The nanobody in this study covered a mostly helical face of a MarR-type helix-turn-helix protein from Alphaproteobacteria. Leucine and proline side chains gave this surface a hydrophobic patch, with charged residues alongside it.

Target sequence: MKQEKQRAGFHLLVHSVHLLDDRLRELLAPLGIHAGQARIIHGIHRMGEASQRQLADQFNVTPASMSQMTKRLINNGFIKVRPDPSDKRSSLVSLTSEGEMLLNQIIEVWKKVDDIIIDAIGARNAEQLFSQSLKLRDTLGGKAPGTKDVPR

Starting nanobody: QVQLVESGGGVVQAGGSLRLSCAASGSISNIIAMAWYRQAPGNVRRLVAAIIVSNGRTNYEDSVRGRFTISRDNAENTVSLQMNSLKPEDTAIYYCNVLYFDESGKSLQDSWGQGTQVTVSS

Residues are numbered sequentially along each chain, not by an antibody scheme. At the outset, the binder's framework met target Glu26 and Ala29, CDR2 lay over Pro30, Leu31 and Phe78, and CDR3 extended from Arg23 to the helix bearing Glu108 and Lys112. Each variant was made from, and compared with, the best design to that point, called the working design. All structures and outcomes were computed, and none was tested experimentally.

## Variant 1: position 57

The first change was p.Arg57Gly, and the predicted outcome was a steep decline in binding. In CDR2, Arg57 had rested against target Asn76 and Phe78. Glycine offered no side chain to cover them, and the binder could no longer be placed reliably.

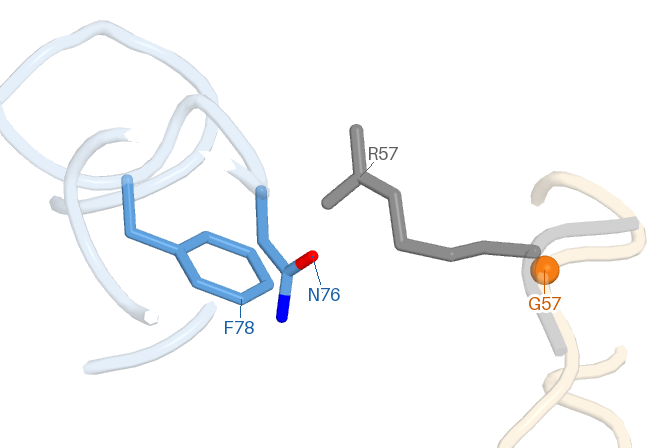
The p.Arg57Gly site near target Asn76 and Phe78, with old side chains gray, new ones orange and target residues blue, as in all close-ups. Only one of the repeated predictions is pictured each time, with dashes for its possible hydrogen bonds; the text follows the consensus of the predictions, so the two can differ.

## Variant 2: position 52

According to the prediction, p.Ile52Val bound better than the working design. Ile52 in CDR2 had pressed on target Leu31, whereas the shorter valine only grazed Pro30 and Leu31. Elsewhere, binder Ala35 now met Pro30, Asn59 met Gly32, and Asn55 hydrogen-bonded to Glu98. Removing one carbon may have let the surrounding residues settle closer. The change was kept.

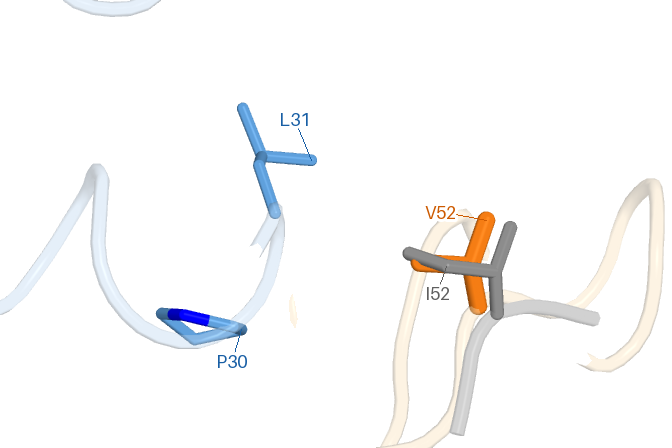
The p.Ile52Val change beside target Pro30 and Leu31.

## Variant 3: position 59

The p.Asn59Asp change severely compromised predicted affinity. Asn59 in CDR2 had lain against target Gly32, and with aspartate no dependable binding arrangement emerged. The two side chains are nearly the same size, so the added charge or the loss of the amide's hydrogen-bond donor was the likely cause.

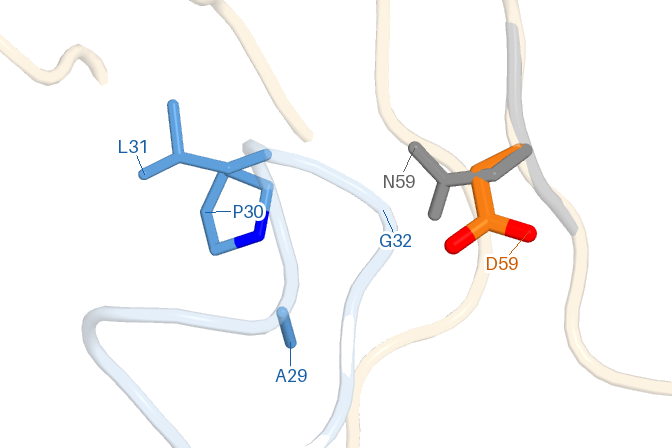
The p.Asn59Asp variant overlaid on the earlier pose, near target Ala29 to Gly32.

## Variant 4: positions 57 and 59

The binder was changed by p.Arg57Ile + p.Asn59Trp, and a marked impairment of binding was predicted. Arg57 had by now been hydrogen-bonding to the backbone of target Leu31 while contacting Phe78, and Asn59 had covered Gly32. Isoleucine could not supply that bond, and tryptophan may have been too bulky. The variant's position on the target was uncertain, and the two effects could not be separated.

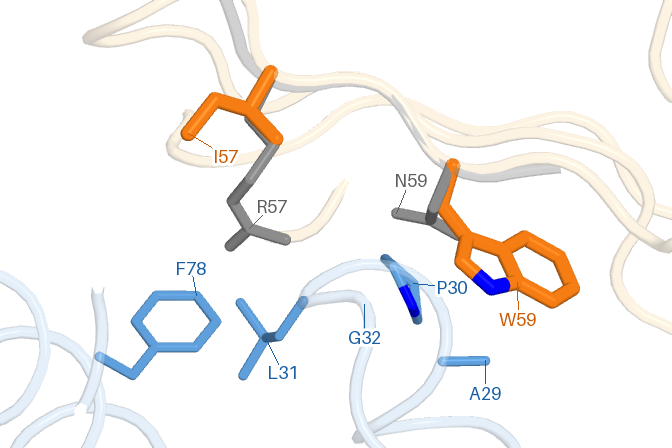
The p.Arg57Ile + p.Asn59Trp variant overlaid on the earlier pose, near target Ala29 to Gly32 and Phe78.

## Variant 5: position 107

With p.Ser107Arg, the computed outcome was an improvement in binding. Ser107 in CDR3 had scarcely reached target Asp115. Arginine lay against that residue and formed salt bridges with both Asp115 and Asp119. Its length and positive charge appeared well suited to two carboxylates one helical turn apart, and it joined Val52 in the working design.

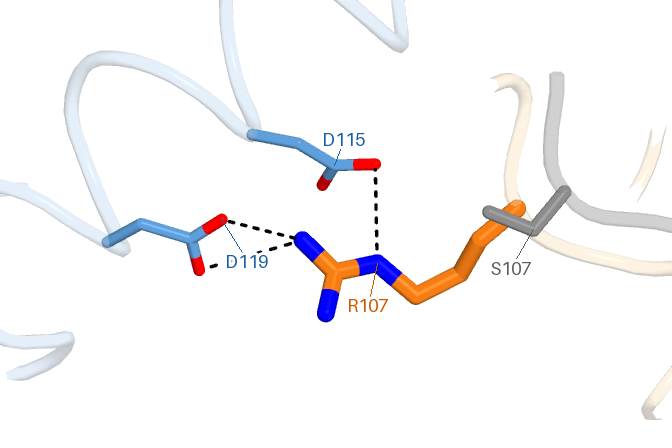
The p.Ser107Arg change beside target Asp115 and Asp119.

## Variant 6: position 108

The p.Leu108Val variant was predicted to bind less well than the working design. Leu108 in CDR3 had contacted target Glu108, Val109 and Lys112. Valine kept the two charged neighbours but lost Val109, suggesting that it was too short to reach the hydrophobic member of the group.

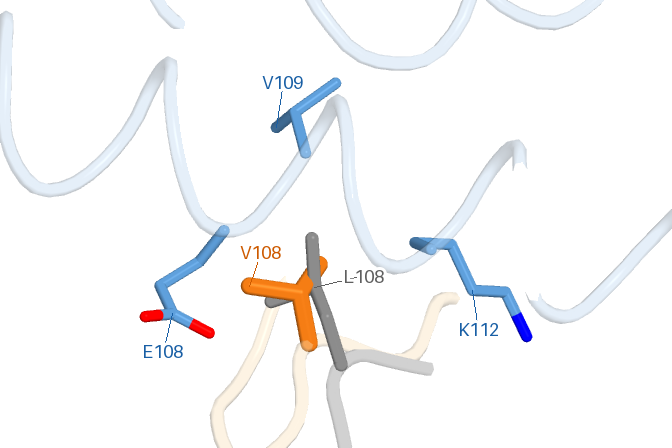
The p.Leu108Val change beside target Glu108, Val109 and Lys112.

## Variant 7: position 57

The p.Arg57Thr change sharply reduced modelled affinity. Threonine made no consistent target contact, giving up arginine's hydrogen bond to the Leu31 backbone and its contact with Phe78. Binder Asp110 no longer sat near the like-charged target Glu26, but this evidently did not compensate. Together with the glycine result, this suggested that position 57 needed arginine's reach.

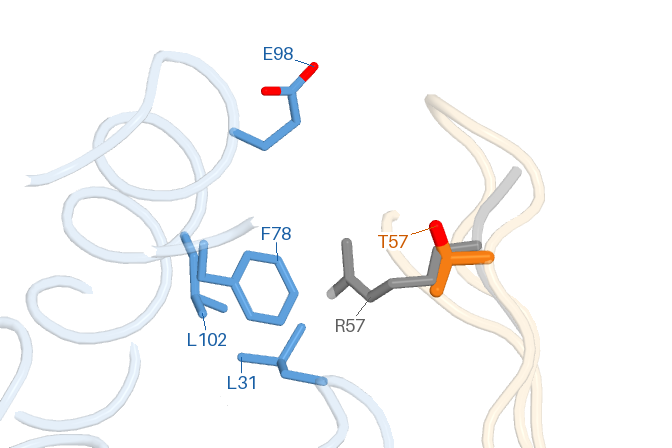
The p.Arg57Thr change with target Leu31, Phe78, Glu98 and Leu102.

## Variant 8: positions 52 and 107

Next came p.Val52Ile + p.Arg107Asn, and predicted binding fell far below that of the working design. Val52 had lightly touched target Pro30 and Gln105, while Arg107 had paired with Asp115 and Asp119. The variant restored the larger residue at 52 and removed the charge at 107, and it found no convincing placement. Either change, or both, could have been responsible.

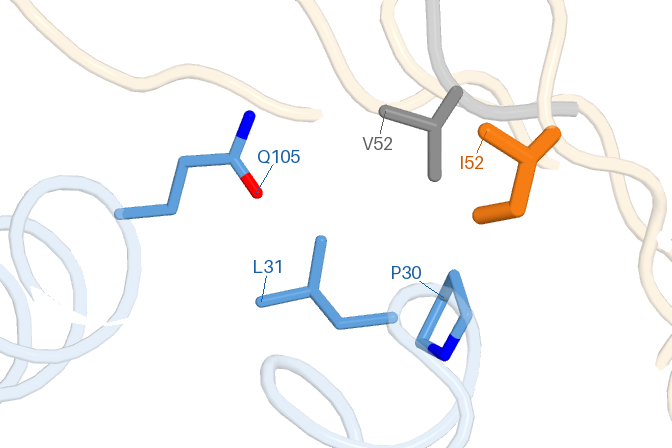
The p.Val52Ile change near target Pro30, Leu31 and Gln105.

## Variant 9: position 110

For p.Asp110Tyr, the predicted outcome was a large decline. Asp110 in CDR3 had formed a salt bridge with target Arg23 and contacted Leu27, although it lay close to the negative Glu26. Tyrosine kept the Leu27 contact and hydrogen-bonded to Glu26, while binder Leu99 closed on target Leu31. These gains apparently mattered less than the lost pairing with Arg23.

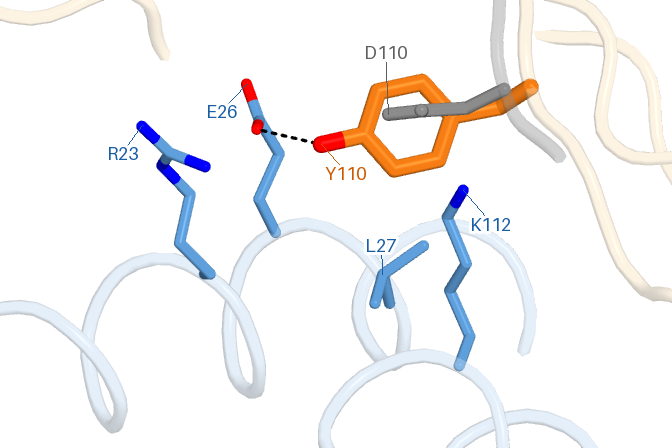
The p.Asp110Tyr change among target Arg23, Glu26, Leu27 and Lys112.

## Variant 10: positions 32 and 33

According to the prediction, p.Ile32Val + p.Ala33Leu bound much worse than the working design. In CDR1, Ile32 had leaned on target Gln105 and Ala33 had just brushed Pro30. No reliable complex was obtained. Shortening the first residue may have cost a contact, and enlarging the second may have caused crowding, but neither change was tested alone.

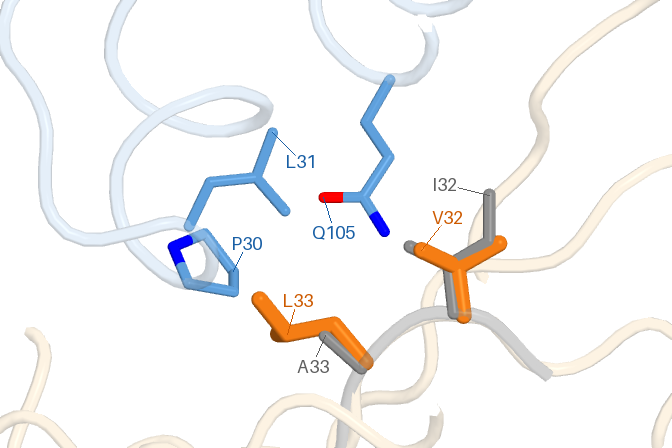
The p.Ile32Val + p.Ala33Leu variant overlaid on the earlier pose, near target Pro30, Leu31 and Gln105.

## Variant 11: position 106

The p.Lys106Leu change lowered predicted affinity. Lys106 in CDR3 had made only glancing contact with target Glu108, and leucine made no persistent contact at all. So small a difference explained little, although the lysine may have provided longer-range attraction to this acidic helix.

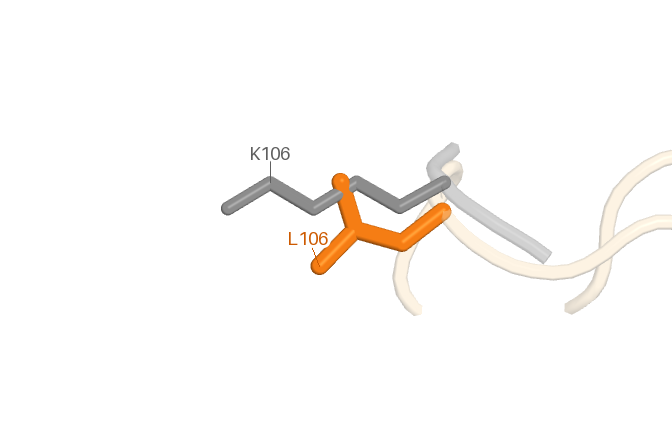
The p.Lys106Leu change, with no target residue close enough to be drawn.

## Variant 12: position 50

The binder was changed by p.Ala50Ile, and what followed in the prediction was a severe impairment. The methyl group of Ala50 in CDR2 had sat directly against target Pro30. With isoleucine, the binder had no well-defined position, probably because the space beside the proline ring could not take a larger side chain.

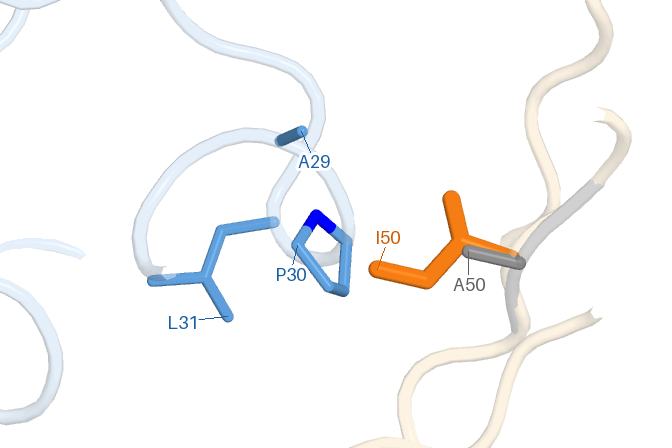
The p.Ala50Ile variant overlaid on the earlier pose, near target Ala29, Pro30 and Leu31.

## Variant 13: positions 50 and 108

With p.Ala50Leu + p.Leu108Ile, the computed outcome was a major loss of binding. Ala50 had contacted target Pro30, and Leu108 had contacted Glu108, Val109 and Lys112. The variant could not be docked with confidence. Crowding at position 50 would agree with the preceding result, although this pair alone could not establish it.

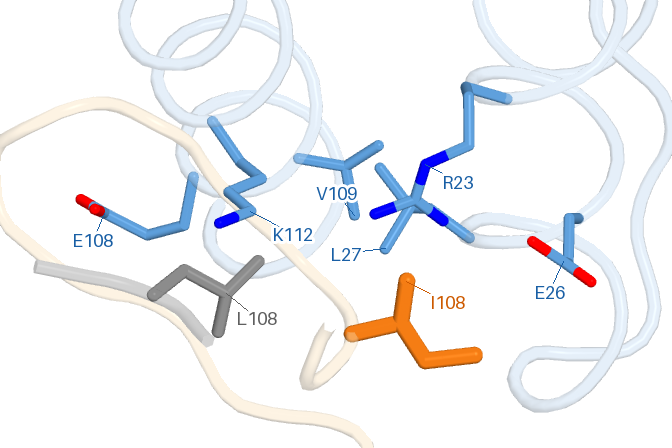
The p.Leu108Ile change overlaid on the earlier pose, with target residues including Glu108, Val109 and Lys112.

## Variant 14: position 110

The p.Asp110Thr variant was predicted to bind more weakly than the working design. Threonine lost the salt bridge to target Arg23 and only skimmed Leu27, and binder Gln109 lost its hydrogen bond to target Lys112. Both neutral replacements for Asp110 had now fared worse, implying that its carboxylate was worth keeping despite the nearby Glu26.

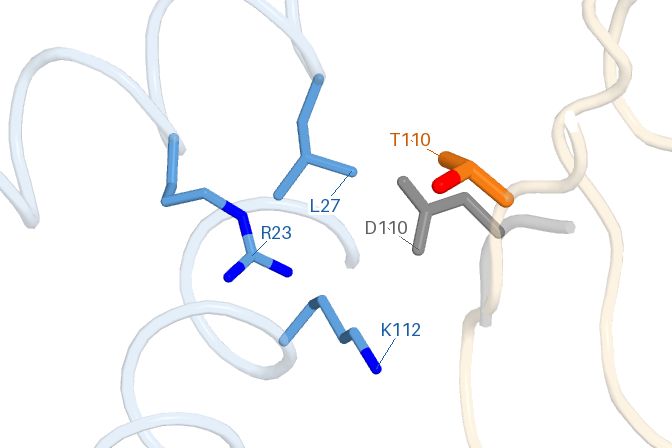
The p.Asp110Thr change near target Arg23, Leu27 and Lys112.

## Variant 15: position 99

The p.Leu99Pro change greatly compromised predicted affinity. Leu99, near the start of CDR3, had been in marginal contact with target Leu27 and Leu31, yet the proline variant had no credible placement. Proline restricts the backbone and lacks an amide hydrogen, so it may have distorted the base of the loop.

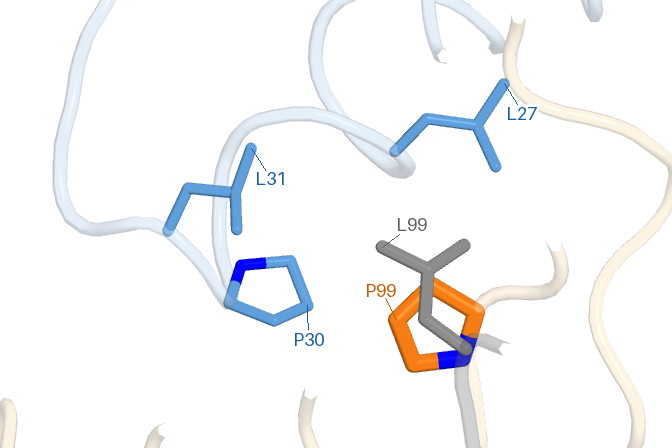
The p.Leu99Pro variant overlaid on the earlier pose, near target Leu27, Pro30 and Leu31.

## Variant 16: position 108

The binder was changed by p.Leu108Ile alone, with no net effect on predicted binding. Isoleucine retained target Glu108 and Val109 and exchanged Lys112 for Gln105. Binder Ala33 and Leu99 gained contacts with Pro30 and Leu31, respectively, while binder Ile32 and Asn59 lost theirs with Gln105 and Gly32. Leucine stayed in the working design. The tolerance of isoleucine pointed to p.Ala50Leu as the main liability in variant 13.

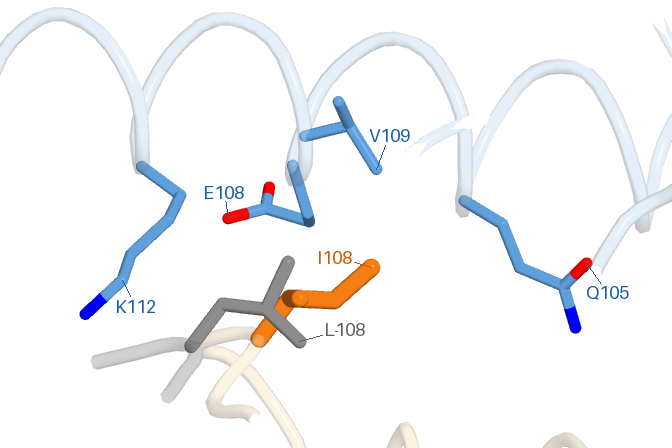
The p.Leu108Ile change beside target Gln105, Glu108, Val109 and Lys112.

## Variant 17: positions 30 and 54

For p.Asn30Arg + p.Ser54Ala, the predicted outcome was an improvement. Position 30 in CDR1 made no lasting target contact as either residue. In CDR2, Ser54 had grazed target Met101 and Gln105, and alanine grazed only Met101. The contacts did not explain the gain, and neither change could be credited separately. Both were carried forward.

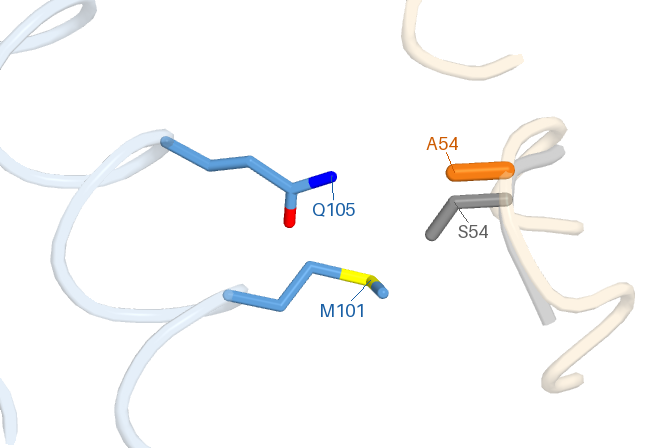
The p.Ser54Ala change near target Met101 and Gln105.

## Variant 18: position 59

According to the prediction, p.Asn59Ile bound far worse than the working design. Asn59 had been hydrogen-bonding to the backbone of target Pro30 while lying against Gly32. With isoleucine, no trustworthy complex emerged. Neither isoleucine nor aspartate can donate a side-chain hydrogen bond to a backbone carbonyl, which could explain both results.

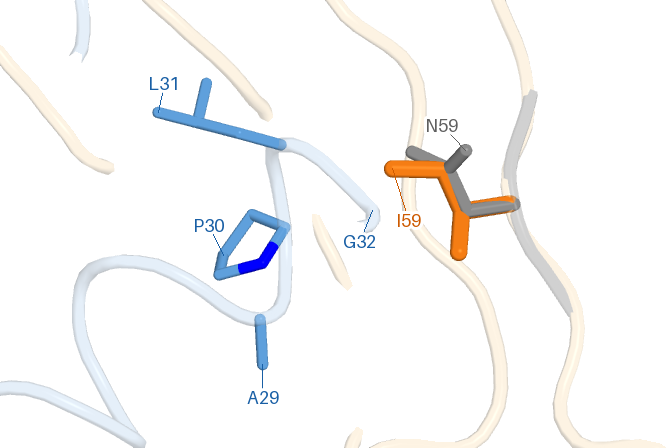
The p.Asn59Ile variant overlaid on the earlier pose, near target Ala29 to Gly32.

## The resulting design

The best design was variant 17, carrying p.Asn30Arg + p.Ile52Val + p.Ser54Ala + p.Ser107Arg. It was predicted to bind far better than the starting nanobody, although its interface was modelled with only moderate confidence.

Final nanobody: QVQLVESGGGVVQAGGSLRLSCAASGSISRIIAMAWYRQAPGNVRRLVAAIVVANGRTNYEDSVRGRFTISRDNAENTVSLQMNSLKPEDTAIYYCNVLYFDESGKRLQDSWGQGTQVTVSS

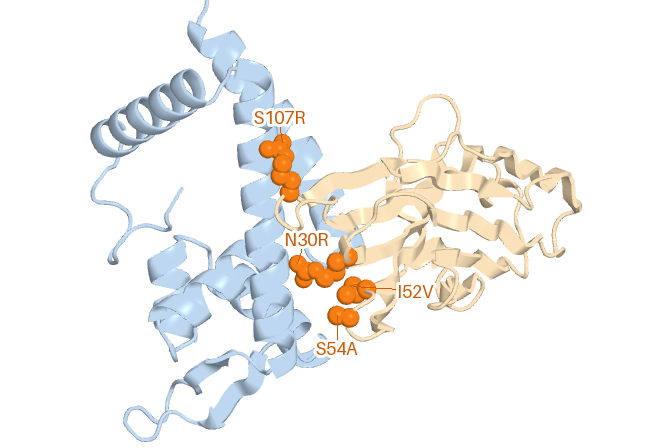
The whole final complex, with the target pale blue, the binder pale orange and the side chains that differ from the start as orange spheres.

## What the target required

Over target Pro30 and Leu31, the predictions favored small hydrophobic binder residues: alanine at 50 and valine at 52. Beside these, they favored Arg57 and Asn59, which hydrogen-bonded to the target backbone and covered Phe78 and Gly32, respectively. Binder Tyr37, Arg45, Leu47 and Trp112 held target Glu26 and Ala29, but were never varied.

In CDR3, the predictions favored complementary charges, with Arg107 facing target Asp115 and Asp119, and Asp110 facing Arg23. Lysine was preferred to leucine at 106, and position 108 was best served by leucine or isoleucine, both long enough to reach target Val109. The changes they disfavored were added bulk at 50, shorter side chains at 57, loss of the amide at 59, proline at 99, valine at 108 and loss of the negative charge at 110.